# Substitutions in a nanobody against an Smr domain-containing protein

The target is an Smr domain-containing protein, possibly just one domain of it. The site of interest spans a helical surface and a neighbouring strand, mixing charged and hydrophobic side chains.

Target sequence: MSRRSLKLDLHPIYNKGDKINEALYGAFDDAEQKKAKELEIICGKGTGQLKKRVLRFLNQKDIRQRYHRVKKDPKNFGRVFVYFKWK

Starting nanobody: QVQLQESGGGLVQAGGSLRLSCAASGTTHRFLNMGWYRQAPGKERELVASINIDEPPKYADSVKGRFTISRDNAKNTVYLQMNSLKPEDTAVYYCAVGHFPVTASDDGFAYWGQGTQVTVSS

Here is the predicted structure of the unmutated complex.
Amino acid sequence: MSRRSLKLDLHPIYNKGDKINEALYGAFDDAEQKKAKELEIICGKGTGQLKKRVLRFLNQKDIRQRYHRVKKDPKNFGRVFVYFKWK
Amino acid sequence: QVQLQESGGGLVQAGGSLRLSCAASGTTHRFLNMGWYRQAPGKERELVASINIDEPPKYADSVKGRFTISRDNAKNTVYLQMNSLKPEDTAVYYCAVGHFPVTASDDGFAYWGQGTQVTVSS
């Protein structure tokens, strides 16, 4: 088990706000446990509401200090990439 | 930090049954995704069964129809009912949990138990 990249697919729960929040917090907890370099969050390309929700989550004070960078791929609007720096 | 306690392994004759249990503690998250892996001597660890929140259980082809994974969300406990056991099922069985669904491409869960031995004799 040496995976340093994690993928979270939010499509199946796109309209379930409480579950989205739990999945996002859980993904960060799991990424820290595994010392992952990258978390790929799949939001889909619908109306962009799920992506906005994810970006809002990432901008919370307690979450911002848990990662290094966020990249929004201009060619794939349905994905958000979170990069970590672990010691 | 998540802690896992496995139980239920042992020695059983072919055709017999065992039930494995794994209780997860030390997390504030109520929705854990859970699975069982096994590793036989000289072989790579393989997924046996997984049960994710709001999804039907998944099984390895070699155990379909014989093994049943289930969960008790109130206890954060996952179970593996193993029926019609065969000598080829002999392995160390590991409980694994994570806070989001695991797919085959994601290579598993973040938290792992110490393992429990299952030995199926002829």

All structures and binding outcomes here are computed predictions, not laboratory measurements. Numbering runs sequentially along each chain, without an antibody scheme. Each design makes substitutions in the template, the best nanobody so far, and is compared with it. The first template has no reliable predicted binding mode.

## A to N at position 110

If we introduce A to N at position 110, in CDR3, we see looser predicted binding. Neither version docks convincingly, so contacts offer no explanation, and the template stays.

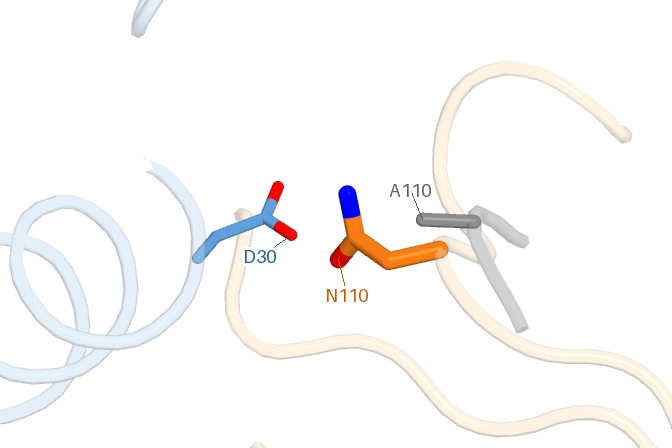
A to N at position 110 near target D30, with the old side chain gray, the new one orange and the target blue. Dashes in these pictures mark polar contacts in a single prediction; the text counts only contacts that most of the models share.

## H to Y at position 29

We try H to Y at position 29, in CDR1, and modelled binding drops. The placement is still too uncertain to interpret, and the substitution is set aside.

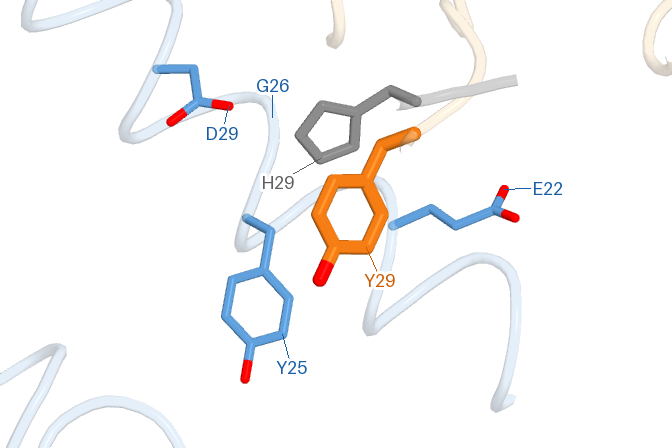
H to Y at position 29, with target E22, Y25, G26 and D29.

## F to T at position 100, P to T at position 101

The model says that F to T at position 100 with P to T at position 101 strengthens the interface. A credible complex now appears. In CDR3, T100 rests against target L6, A27 and D30, and hydrogen-bonds to D30 through both side chain and backbone. Binder T101 pairs its backbone with that of target K7, touches target D9 and hydrogen-bonds to its backbone.

Proline lacks a backbone NH, so replacing it may help the loop pair with the target strand, while threonine at position 100 offers both a methyl and a hydroxyl. Neither substitution is tested alone, and both enter the template.

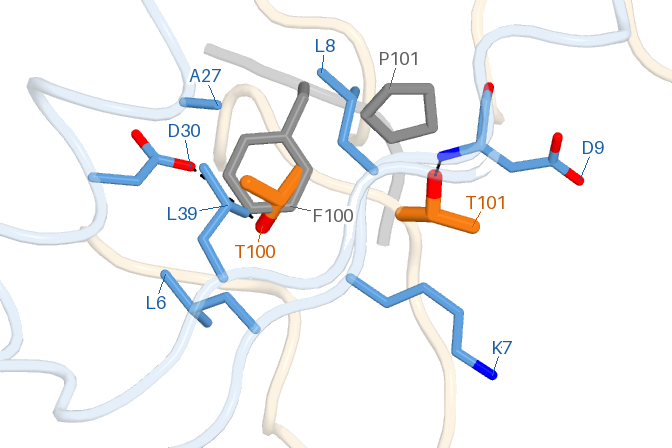
F to T at position 100 and P to T at position 101, with target L6, K7, D9, A27 and D30.

## D to Q at positions 106 and 107

With D to Q at positions 106 and 107, predicted binding is judged worse than the template's. In CDR3, D106 has no stable contact, while D107 hydrogen-bonds through its backbone to target K34. The glutamine version cannot be placed reliably. Losing negative charge near a lysine may contribute, and the template stays.

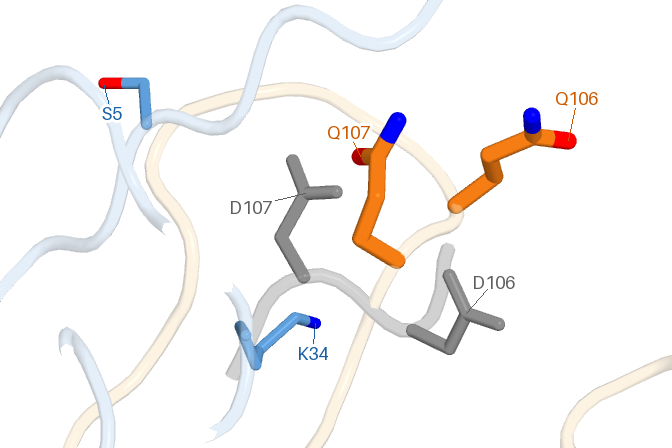
D to Q at positions 106 and 107, overlaid on the template's pose, with target S5 and K34.

## T to R at position 100, D to T at position 106

T to R at position 100 with D to T at position 106 produces far weaker predicted binding. The model no longer settles on a complex, and the pair is discarded. Binder D106 makes no lasting contact, so the likelier cause is a long arginine failing to fit where T100 meets target L6, A27 and D30.

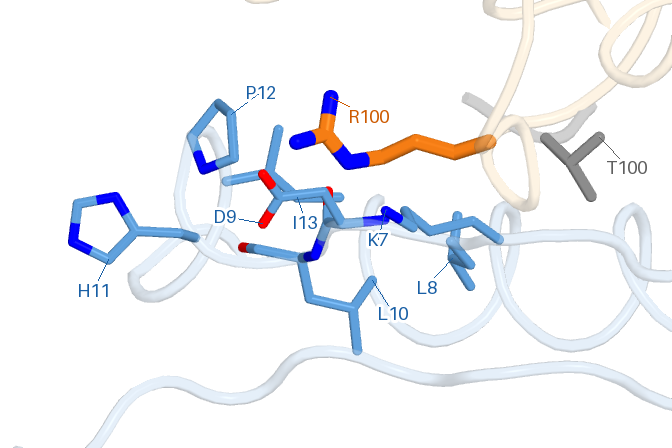
T to R at position 100, overlaid on the template's pose, with target residues K7 through I13.

## H to Y at position 29, F to Y at position 109

The design with H to Y at position 29 and F to Y at position 109 is predicted to bind more tightly. Binder H29 touches target Y25, and the larger Y29 also reaches target E22. Position 109, in CDR3, keeps its backbone hydrogen bond to target K34.

Both enter the template, and the credit cannot be divided. Y29 alone fared worse on the starting nanobody, so any benefit may depend on the CDR3 around it.

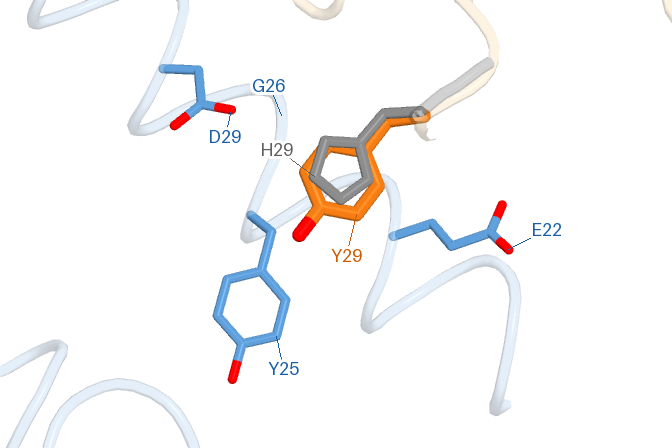
H to Y at position 29, with target E22, Y25, G26 and D29.

## D to S at position 54, Y to P at position 111

If we introduce D to S at position 54 and Y to P at position 111, predicted binding loosens. Position 54, in CDR2, still touches target P12, and position 111, in CDR3, still touches target Q33. Binder V102 and T103 gain contacts with target R4 and S5, but binder H99 loses packing and a hydrogen bond to target D30, and binder A110 also leaves D30. Proline may distort the base of the loop. The template stays.

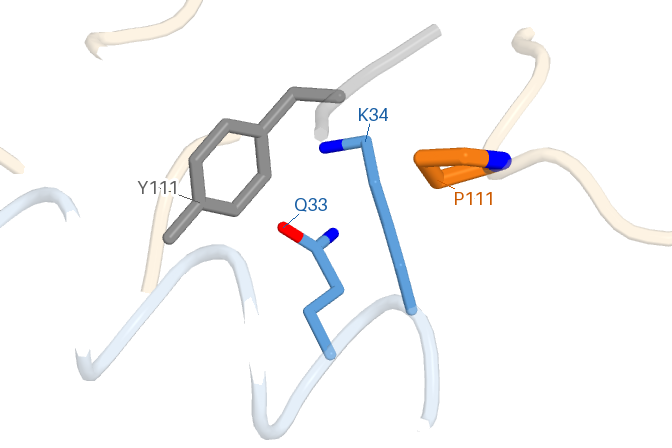
Y to P at position 111, with target Q33 and K34.

## T to R at position 103, Y to K at position 111

We try T to R at position 103 with Y to K at position 111, and modelled binding drops sharply. In the template, T103 of CDR3 grazes target K7 and binder Y111 lies against target Q33. The new design has no dependable placement and is dropped. Added positive charge may suit this lysine-rich target poorly.

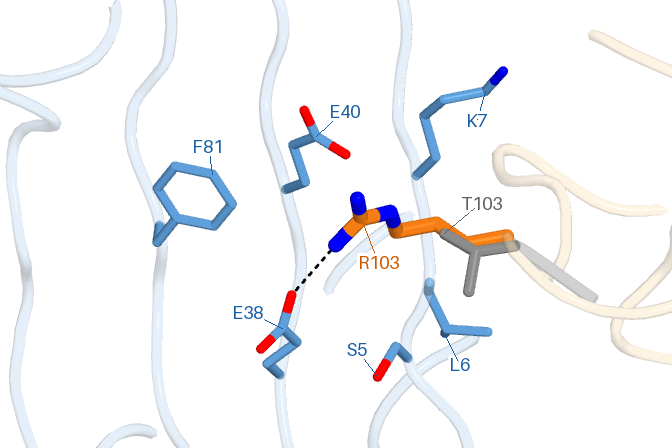
T to R at position 103, with target S5, L6, K7, E38 and E40.

## D to T at position 54, Y to S at position 109

The model says that D to T at position 54 with Y to S at position 109 greatly weakens the interface. Binder D54 touches target P12 and binder Y109 bonds through its backbone to target K34, but the new design finds no clear binding mode. The lost ring may have supported CDR3, although the pair cannot show this. Neither substitution is kept.

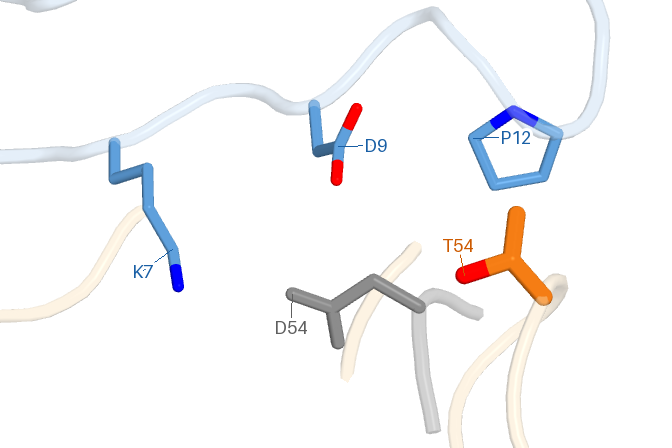
D to T at position 54, overlaid on the template's pose, with target K7, D9 and P12.

## D to R at position 54, T to K at position 100

With D to R at position 54 and T to K at position 100, predicted binding is judged far worse. Docking becomes uncertain, so neither D54's contact with target P12 nor T100's bonds to target D30 can be traced. As with arginine earlier, a long side chain may not fit at position 100, despite the nearby acid. The template stays.

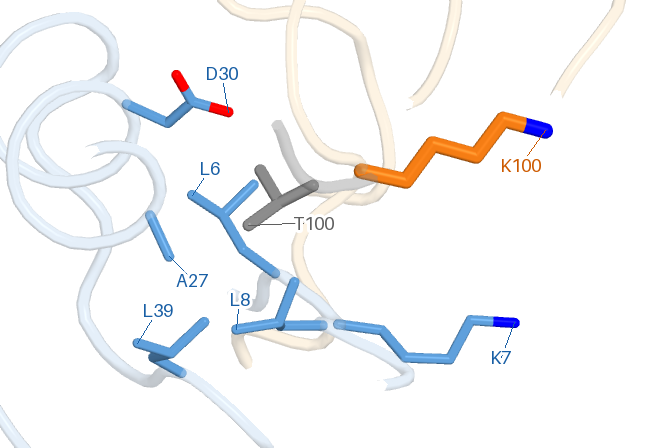
T to K at position 100, overlaid on the template's pose, with target L6, K7, L8, A27 and D30.

## T to V at position 100, A to R at position 110

T to V at position 100 with A to R at position 110 produces weaker predicted binding. Valine has threonine's shape without its hydroxyl. It keeps the packing but loses the hydrogen bonds to target D30. Binder R110 gives up alanine's contact with target K34, and gains a salt bridge to target D30 and a hydrogen bond to target Q33.

Elsewhere, binder F31 and T103 gain contacts, but binder H99 loses its bonds to target G26 and D30, and binder Y29 leaves target Y25. The new contacts apparently cannot replace the old network, and the template stays.

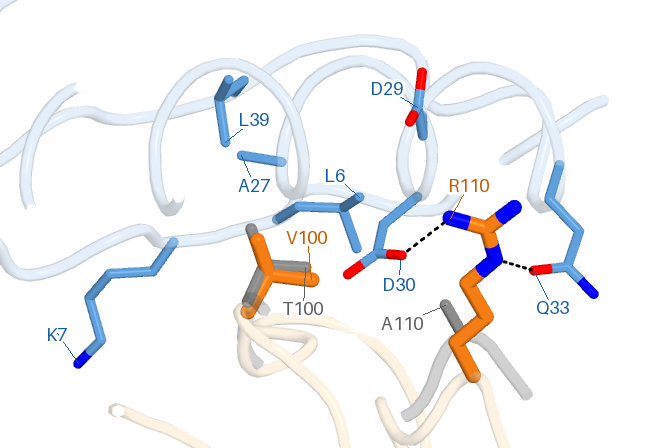
T to V at position 100 and A to R at position 110, with target L6, A27, D29, D30 and Q33.

## Y to W at position 29, D to N at position 107

The design with Y to W at position 29 and D to N at position 107 is predicted to be on par with the template. Binder W29 keeps tyrosine's contacts with target E22 and Y25, reaches target G26 and hydrogen-bonds to target D29. Binder D107 brushes target R3 and K34, and N107 only K34. With no net gain, the template stays.

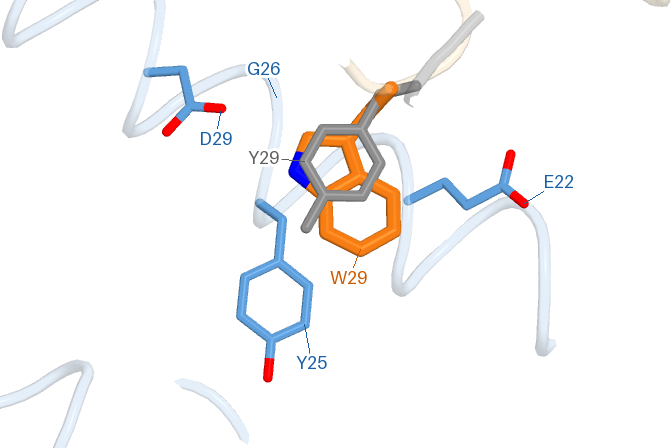
Y to W at position 29, with target E22, Y25, G26 and D29.

## Y to W at position 29, D to E at position 54

If we introduce Y to W at position 29 and D to E at position 54, predicted binding holds steady. Tryptophan makes the same extra contacts. Binder E54 still touches target P12, but brings its negative charge near target D9. Two ties suggest that position 29 accepts either large ring, and the template keeps tyrosine.

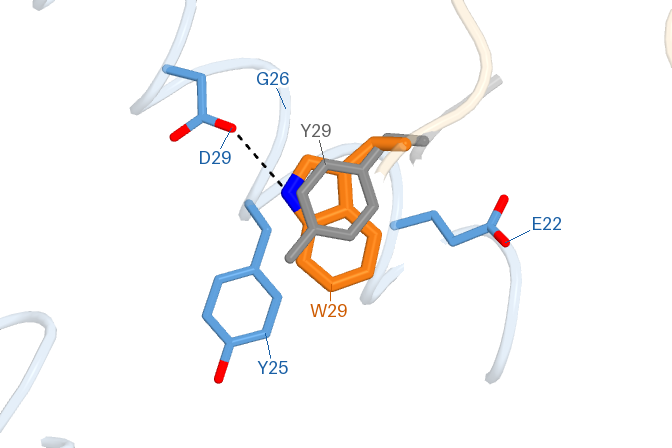
Y to W at position 29, with target E22, Y25, G26 and D29.

## G to L at position 108

We try G to L at position 108, in CDR3, and modelled binding rises greatly. Neither residue has a lasting target contact, but binder V102 now packs against target R4, and binder T103 hydrogen-bonds to the backbone of target S5.

Those contacts also appeared in a weaker design, so they are not the whole explanation. Replacing flexible glycine may steady the loop in a useful shape. L108 enters the template.

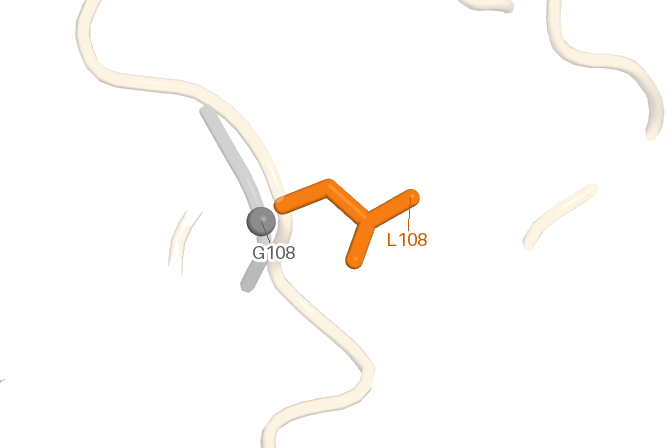
G to L at position 108, with no target residue close enough to be drawn.

## R to I at position 30

The model says that R to I at position 30, in CDR1, greatly weakens the interface. Binder R30 lies near the similarly charged target K19, so removing it might seem helpful. However, I30 only skims target E22, binder I53 loses target P12, and binder V102 loses target R4. Arginine may help position the loops, and it stays.

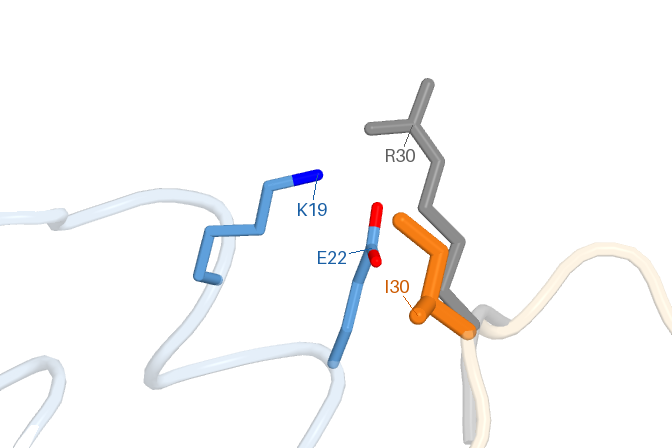
R to I at position 30, with target K19 and E22.

## G to A at position 98

With G to A at position 98, in CDR3, predicted binding is judged far worse. Both residues make only glancing contact with target D30, but binder T100 loses target L8 and binder V102 loses target R4. The loop may need glycine's small size or backbone freedom here, so the template stays.

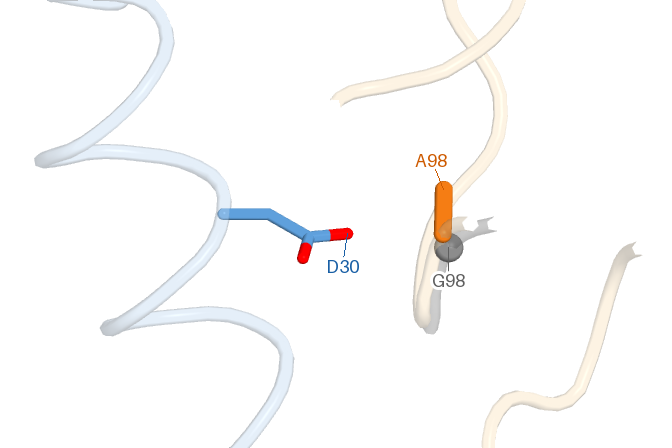
G to A at position 98, with target D30.

## The resulting nanobody

The best design carries H to Y at position 29, F to T at 100, P to T at 101, G to L at 108 and F to Y at 109. It is predicted to bind far better than the starting nanobody, with moderate confidence in the modelled interface.

Final sequence: QVQLQESGGGLVQAGGSLRLSCAASGTTYRFLNMGWYRQAPGKERELVASINIDEPPKYADSVKGRFTISRDNAKNTVYLQMNSLKPEDTAVYYCAVGHTTVTASDDLYAYWGQGTQVTVSS

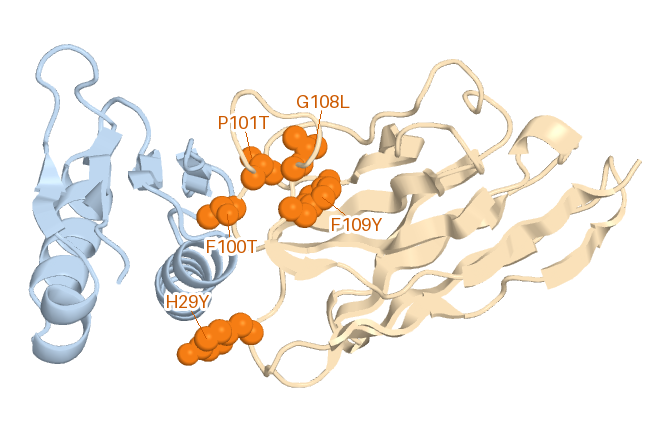
The final complex, with the target pale blue, the nanobody pale orange and the substituted side chains as orange spheres.

## What this target wants from a binder

The predictions favor a CDR3 that engages both helix and strand. Binder H99 and T100 hydrogen-bond to target D30, and position 100 suits a small polar side chain that also fits against target L6, L8 and A27. Binder T101 and T103 pair their backbones with target K7 and S5, while V102 adds hydrophobic packing. Binder A110 and Y111 cover the helix around target D30, Q33 and K34.

Around this core, the predictions favor a large aromatic at position 29 against target E22 and Y25, arginine at 30, glycine at 98 and leucine at 108. They argue against long basic side chains at 100 and against trading away the hydrogen bonds to target D30. Replacing the rings at 109 and 111 also looks risky, though those substitutions are tested only in pairs.